# Editing a minibinder against a Tulosesus angulatus protein

The target is the glutathione S-transferase UstS-like C-terminal domain-containing protein from Tulosesus angulatus.

Target sequence: MLIVKYLDQAYPDTPRLIAPGKEMLLATLHALVLANMSAPLYAPIASRIVSAMDEDSATVYLGRVERVIGTSIEEFLSTSGEEDKYWEKAKNGFGVVDSCIRKAALAQWGGRVNEHQPYLAGEELSYADLIVVAPLRWAQKALGENHERWKQIAAWNGGRWGRMCDGMKQYLETHSQQ

Starting minibinder sequence: MSNYKVVRAYELPNGAKILVYETDDPDDPFPPVMVGLKRGDNTLFFAPFADPEDAIKIAEALAKR

This is the structural model for those sequences.
């Protein structure tokens, strides 16, 4: 009874998706993630998605991907090393985002937010987590959890990205991943 | 010159909406599907490269907080 009344009072009728003055911070985080995570992931991940489609489904997406990579998907995914340039850029970009997260966490007293908690804002999920996790889940689903490239991503930066995806499982699944 | 068209809308109990956007711009290097969170006339954010099912589940969890 008392606990229920407290929770009703603590969660107002209008949930706060964006606190006043936070719009610029979230827009900045989105731009950071787009440039440093999403962009370098696009070519290697989109190429795999299109390569796995049947020919009828692939028609529209093939043109988009090949315009970005400047060659056929088959050539891009070969052992030529073109793909490795994107993976190197991705590793460096993920490092930039990790550094920003760590600096923000150090500025908070108790600043080990992601060491014991998977959420950027602490104990609870926030829209910032959606911004960061979206490209991770896209890559994870395209590669598969057992793929060596996913295992590398998940282990980068002290394992941050794997932990973030694991922290989302309670919201994303009705059963365990393999 | 990207034009995003809303193709799915999910209304949350708090009056916000989860919108699934598609683009047909062949010059856009990003994925053709994006997920946004909208409140009133303002689109608050896009989650580029989001799987729409994942984004809907996360947004529903946010709305229940």
């Amino acid at each position: 009874m008392l606990i229920v009344k407290y929770l009703d009072q603590a969660y107002p009728d209008t949930p706060r998706l964006i606190a006043p003055g936070k719009e610029m911070l979230l827009a900045t985080l989105h731009a950071l993630v787009l440039a440093n995570m999403s962009a370098p992931l696009y070519a290697p991940i989109a190429s795999r998605i299109v390569s796995a489609m049947d020919e009828d489904s692939a028609t529209v997406y093939l043109g988009r991907v090949e315009r970005v990579i400047g060659t056929s998907i088959e050539e891009f995914l070969s052992t030529s090393g073109e793909e490795d340039k994107y993976w190197e850029k991705a590793k460096n970009g993920f490092g930039v985002v990790d550094s920003c997260i760590r600096k923000a966490a150090l500025a908070q007293w108790g600043g080990r937010v992601n060491e014991h908690q998977p959420y950027l804002a602490g104990e609870e999920l926030s829209y910032a987590d959606l911004i960061v996790v979206a490209p991770l889940r896209w890559a994870q689903k395209a590669l598969g959890e057992n793929h060596e490239r996913w295992k590398q991503i998940a282990a980068w930066n002290g394992g941050r990205w794997g932990r973030m995806c694991d922290g989302m499982k309670q919201y994303l699944e009705t059963h365990s991943q393999q | 010159m990207s034009n995003y068209k809303v193709v799915r809308a999910y209304e949350l109990p708090n009056g916000a909406k989860i919108l699934v956007y598609e683009t047909d711009d062949p010059d856009d290097p990003f994925p053709p599907v994006m997920v946004g969170l909208k409140r009133g006339d303002n689109t608050l954010f896009f989650a580029p490269f989001a799987d729409p099912e994942d984004a809907i589940k996360i947004a529903e969890a946010l709305a229940k907080r």

All structures and binding effects described here come from computer prediction, not from laboratory measurement.

## The binder's helix and central loop

Candidate 1 changes binder phenylalanine 45 to isoleucine and isoleucine 58 to leucine. Phe45, in a loop, rests against target Ile18, Leu26, Ala27 and Tyr127, while Ile58, in the helix, meets target Leu130, Met168 and Leu172. Is the target held more firmly than by the starting design?

Result: Yes, far more firmly, by prediction, and this becomes the parent sequence, the best design so far and the base for further edits. The binder shifts position. Ile45 keeps a backbone hydrogen bond to target Tyr127 and trades target Ile18 for His30 and Ile131, while Leu58 adds target Tyr171. Elsewhere, binder Asp28 forms a salt bridge with target Arg64, and binder Phe30 meets target Tyr61. The reshaped hydrophobic side chains probably fit better, though neither earns the credit alone.

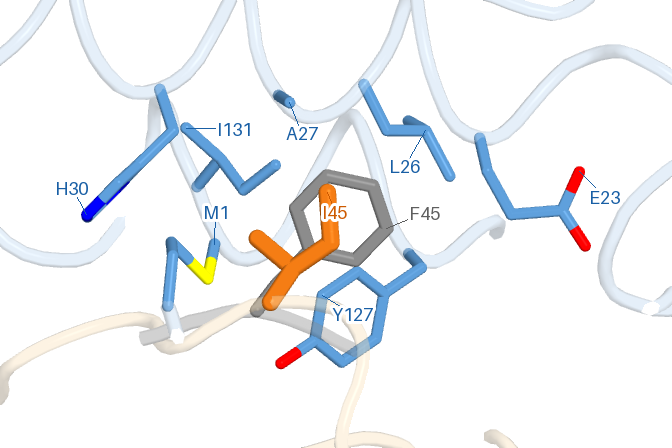
Phenylalanine 45 (gray) to isoleucine (orange), with target residues including Leu26, His30, Tyr127 and Ile131 in blue. The close-ups each come from a single predicted structure, whose polar contacts are dashed; the text follows the consensus of the predictions, so the two can differ.

Candidate 2 changes aspartate 54 to serine in the binder's helix. Asp54 forms a salt bridge with target Arg137 and touches target Leu172. Is binding predicted to drop?

Result: Yes, it is predicted to drop steeply, and the binder cannot be placed reliably. Serine is short and uncharged, so losing the salt bridge is the likely cause.

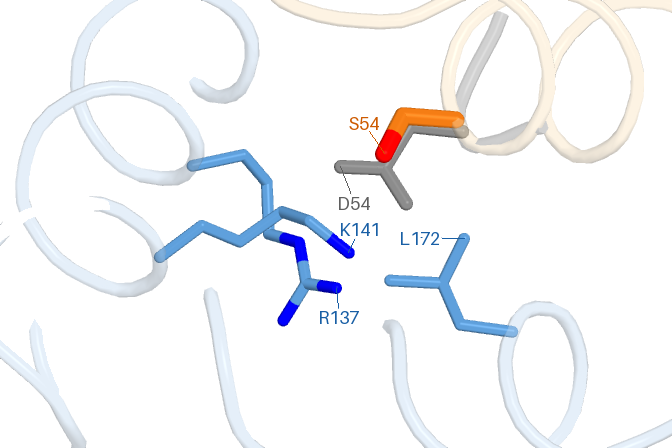
Aspartate 54 to serine, overlaid on the parent's pose near target Arg137, Lys141 and Leu172.

Candidate 3 changes binder leucine 58 to phenylalanine and arginine 65 to tyrosine. Leu58 sits against target Leu130, Met168, Tyr171 and Leu172. Arg65, at the chain's end, pairs with target Glu124 and hydrogen-bonds to the backbone of target Leu125. Does binding get worse or better?

Result: Much worse, the prediction says, with no dependable bound arrangement. A ring may crowd position 58, and tyrosine gives up a salt bridge, but these effects cannot be separated.

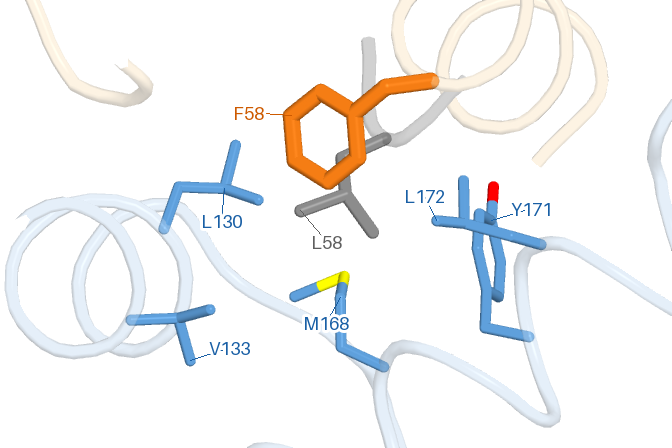
Leucine 58 to phenylalanine, beside target Leu130, Met168, Tyr171 and Leu172.

## The strands and their neighbors

Candidate 4 changes leucine 44 to glutamate and proline 48 to tyrosine, both in binder strands. Leu44 touches target Glu23, and Pro48 makes a backbone hydrogen bond to target Trp138. At a best estimate, does this strengthen, weaken or preserve binding?

Result: It weakens binding greatly, by the computed estimate. No trustworthy complex emerges, so contacts cannot show which edit is responsible.

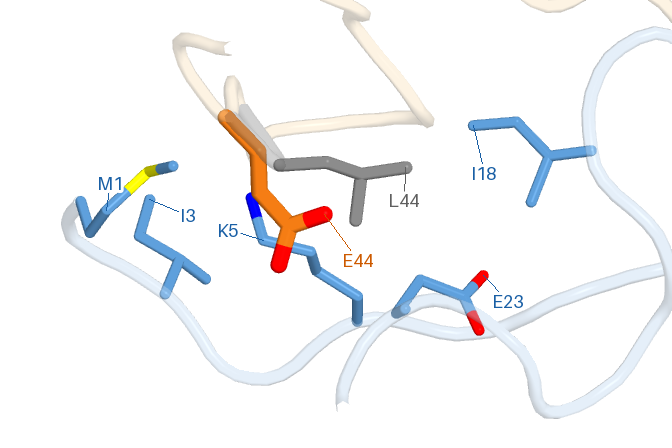
Leucine 44 to glutamate, overlaid on the parent's pose near target Lys5, Ile18 and Glu23.

Candidate 5 changes binder aspartate 27 to glutamine and phenylalanine 49 to isoleucine. Asp27, in a loop, grazes target Val60, and Phe49, in a strand, lies against target Ala134. What outcome would you anticipate?

Result: A decline in predicted binding. Gln27 engages target Tyr61 and Ile49 still meets target Ala134, but the binder moves. Its Phe30, Leu58 and Arg65 lose their packing against target Tyr61, Met168 and Leu125, respectively, which may outweigh the gains.

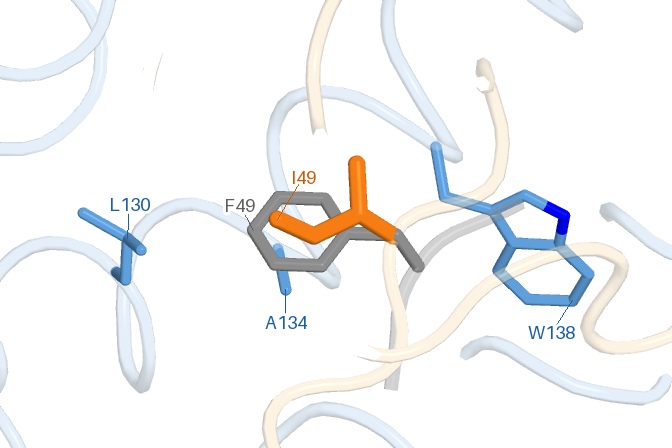
Phenylalanine 49 to isoleucine, beside target Leu130, Ala134 and Trp138.

Candidate 6 changes binder valine 35 to isoleucine and lysine 57 to arginine. Val35, in a strand, makes a backbone hydrogen bond to target Tyr127. Lys57, in the helix, touches target Leu172 and hydrogen-bonds to its backbone. Is this a poorer binder than the parent sequence?

Result: Yes, a poorer binder, as modelled. In a shifted pose, Ile35 keeps its bond and adds target Leu130, while Arg57 touches target Leu172 without the hydrogen bond. Neither edit is isolated, so the cause stays unclear.

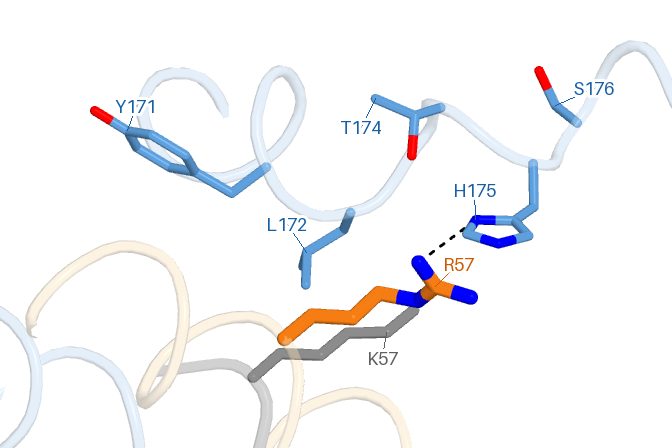
Lysine 57 to arginine, beside target Tyr171, Leu172 and Ser176.

Candidate 7 changes binder phenylalanine 49 to leucine and leucine 58 to glutamine. Phe49 contacts target Ala134, and Leu58 nestles among target Leu130, Met168, Tyr171 and Leu172. Does this leave the target bound more firmly?

Result: No, far less firmly in the prediction, which finds no convincing placement. Putting a polar amide in a hydrophobic patch is plausibly costly, and losing the ring at position 49 may contribute.

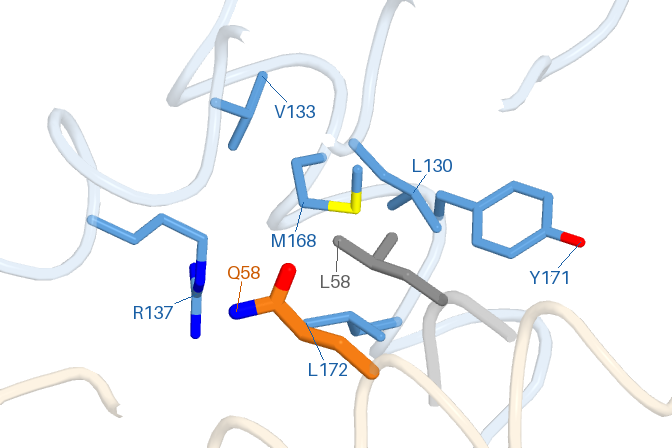
Leucine 58 to glutamine, beside target Leu130, Met168, Tyr171 and Leu172.

Candidate 8 changes leucine 12 to asparagine and arginine 39 to tryptophan. Both sit in binder strands, without consistent target contact. Assuming these edits are made, is binding predicted to drop?

Result: Yes, it is predicted to drop. Asn12 reaches target Leu17, and Trp39 only brushes target Glu23. The binder repositions and makes other contacts, but loses its Asp28 salt bridge to target Arg64 and the packing of its Pro29 and Phe30 against target Tyr61. Those losses may explain the decline.

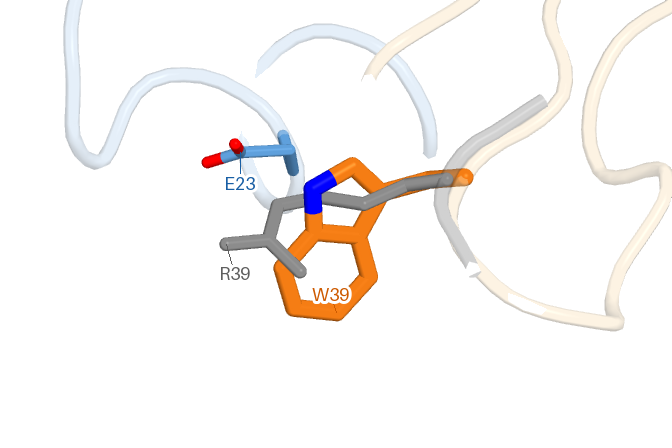
Arginine 39 to tryptophan near target Glu23, with the parent overlaid on the new pose.

Candidate 9 changes binder glycine 36 to serine and aspartate 54 to glutamate. Gly36, in a strand, skims target Tyr127, while Asp54 pairs with target Arg137 and touches target Leu172. Does binding get worse or better?

Result: Worse, most likely, going by the prediction. Ser36 still skims target Tyr127 and Glu54 keeps the salt bridge, while binder Arg65 stops resting against target Leu125. These small differences do not clearly explain the outcome.

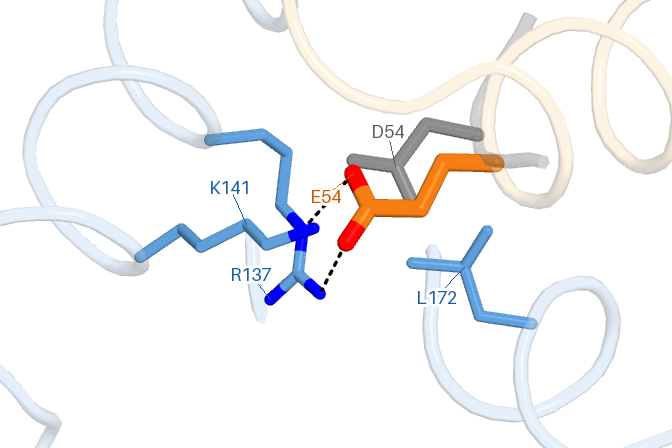
Aspartate 54 to glutamate, beside target Arg137, Lys141 and Leu172.

Candidate 10 changes binder leucine 44 to glutamate and lysine 57 to asparagine. Leu44 leans on target Glu23, and Lys57 hydrogen-bonds to the backbone of target Leu172. Would you estimate that this strengthens, weakens or preserves binding?

Result: It weakens predicted binding sharply, leaving the binder's position uncertain. Asparagine may be too short to reach target Leu172, though that edit is not tested alone.

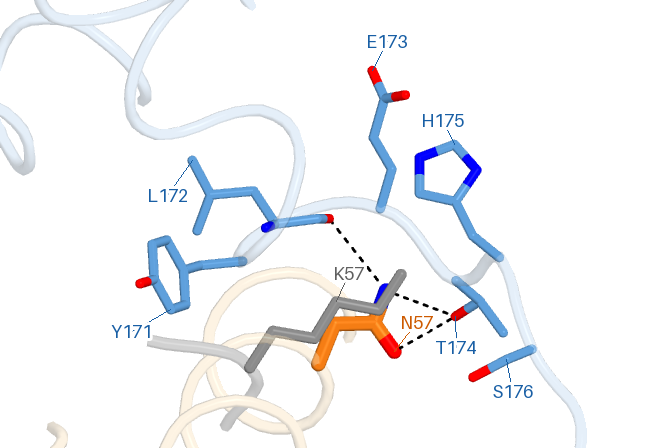
Lysine 57 to asparagine, beside target Tyr171, Leu172 and Thr174.

Candidate 11 changes binder arginine 39 to leucine and phenylalanine 46 to leucine. Arg39 has no regular target partner, and Phe46, in the central loop, makes a backbone hydrogen bond to target His30. What would you expect for binding?

Result: A large predicted decline, with no reliable pose. The known contacts do not explain it, since leucine could make the same backbone bond.

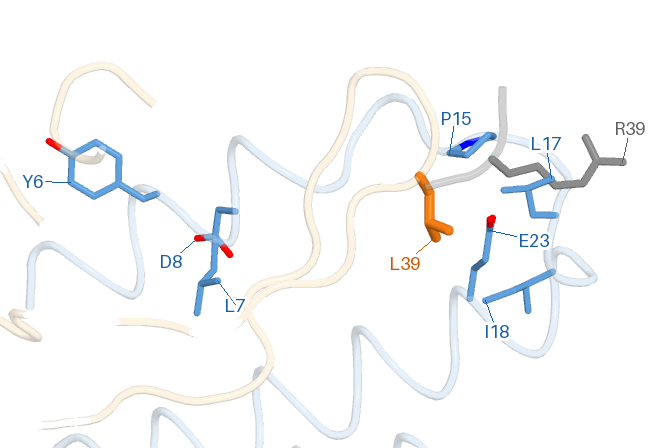
Arginine 39 to leucine, near target Leu17, Ile18 and Glu23.

Candidate 12 changes only binder phenylalanine 49 to serine, replacing the ring that lies against target Ala134. Is this a poorer binder than the parent sequence?

Result: Yes, a much poorer one, as computed. Ser49 touches target Trp138 instead, and the pose shifts. Binder Phe46 gains target Tyr127, but binder Ile45 loses target Leu26, Ala27 and His30. The ring probably helps seat the binder, which fits the declines in the candidates carrying isoleucine or leucine here.

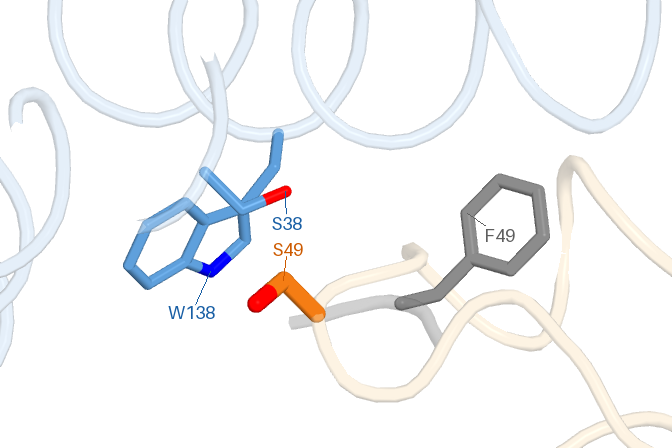
Phenylalanine 49 to serine near target Ser38 and Trp138, with the parent overlaid on the new pose.

Candidate 13 changes alanine 47 to valine in a binder strand. Ala47 lightly contacts target Tyr127, Leu130, Ile131 and Ala134. Is the target bound more firmly than by the parent sequence?

Result: Yes, more firmly, as modelled, and Val47 joins the parent sequence. It presses against target Tyr127 and Ile131, although binder Arg65 loses its packing with target Leu125. The added methyl groups probably fill hydrophobic space that alanine leaves open.

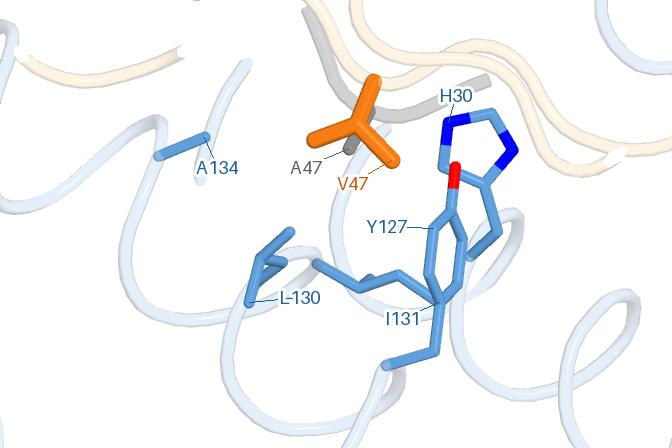
Alanine 47 to valine, beside target Tyr127, Leu130, Ile131 and Ala134.

## The flanks of the interface

Candidate 14 changes binder leucine 44 to glutamate and arginine 65 to glutamine. Leu44 touches target Glu23, while Arg65 now only grazes target Glu124 and Leu125. With these edits, is binding predicted to drop?

Result: No, it is predicted to rise, and both edits enter the parent sequence. Gln65 settles against target Glu124 and Leu125 and hydrogen-bonds to the latter's backbone, while Glu44 just brushes target Tyr127. The renewed grip at the chain's end may help, but neither edit is isolated. Glu44 also appears in candidates 4 and 10, so their partner edits or different parent sequence probably matter.

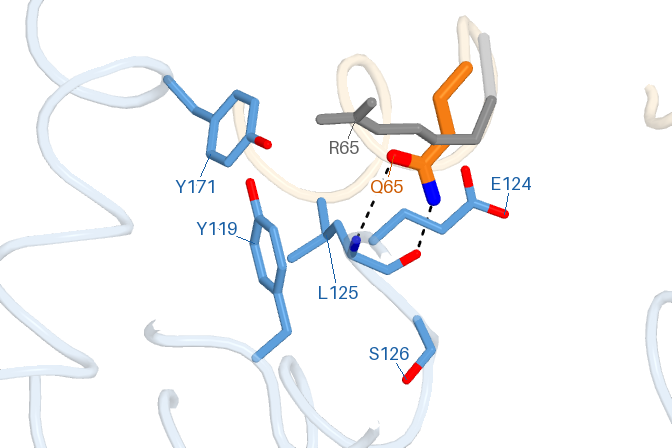
Arginine 65 to glutamine, beside target Glu124, Leu125 and Ser126.

Candidate 15 changes binder phenylalanine 30 to aspartate and lysine 57 to arginine. Phe30, in a loop, lies against target Ile49, Met53 and Tyr61. Lys57 hydrogen-bonds to the target backbone at Leu172 and Thr174 and touches target Leu172 and Ser176. Does binding get worse or better?

Result: Better, by prediction, and both edits are kept. In a shifted pose, Asp30 forms a salt bridge with target Arg64, hydrogen-bonds to target Tyr42 and touches target Tyr61. Binder Pro26 and Asp27 gain backbone hydrogen bonds along target Ala58 to Val60, and Arg57 rests against target Tyr171 and Leu172. Polar anchoring of the loop is a plausible reason, though Arg57, seen with a different partner edit in candidate 6, may also contribute.

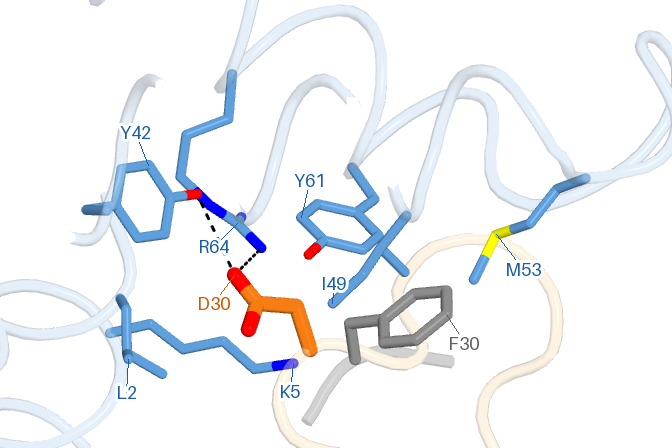
Phenylalanine 30 to aspartate, beside target Tyr42, Met53, Tyr61 and Arg64.

## The whole interface

Candidate 15 is the best design overall and is predicted to bind far better than the start. It carries Asp30, Glu44, Ile45, Val47, Arg57, Leu58 and Gln65.

Final sequence: MSNYKVVRAYELPNGAKILVYETDDPDDPDPPVMVGLKRGDNTEIFVPFADPEDAIRLAEALAKQ

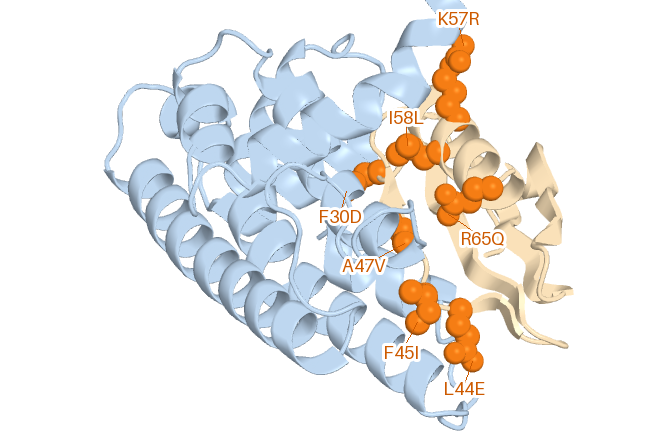
The final complex, with the target pale blue, the binder pale orange and the side chains that differ from the start as orange spheres.

What does this target want from a binder? The predictions favor a hydrophobic center of medium-sized aliphatic side chains: binder Ile45 and Val47 against target Tyr127 and Ile131, and binder Leu58 against target Leu130, Met168, Tyr171 and Leu172. They also favor keeping the binder's Phe49 ring over target Ala134.

Around that center, they favor matched polar groups: binder Asp54 with target Arg137, binder Asp28 and Asp30 with target Arg64, and binder Gln65 with the backbone of target Leu125. In the final model, binder Arg39, Glu44 and Asp51 also pair with target Glu23, Arg16 and Lys141, respectively.

The predictions argue most directly against serine at binder positions 49 and 54. Less certainly, because the edits come in pairs, they disfavor phenylalanine or glutamine at position 58, asparagine at 57, tyrosine at 48 and hydrophobic replacements for Arg39.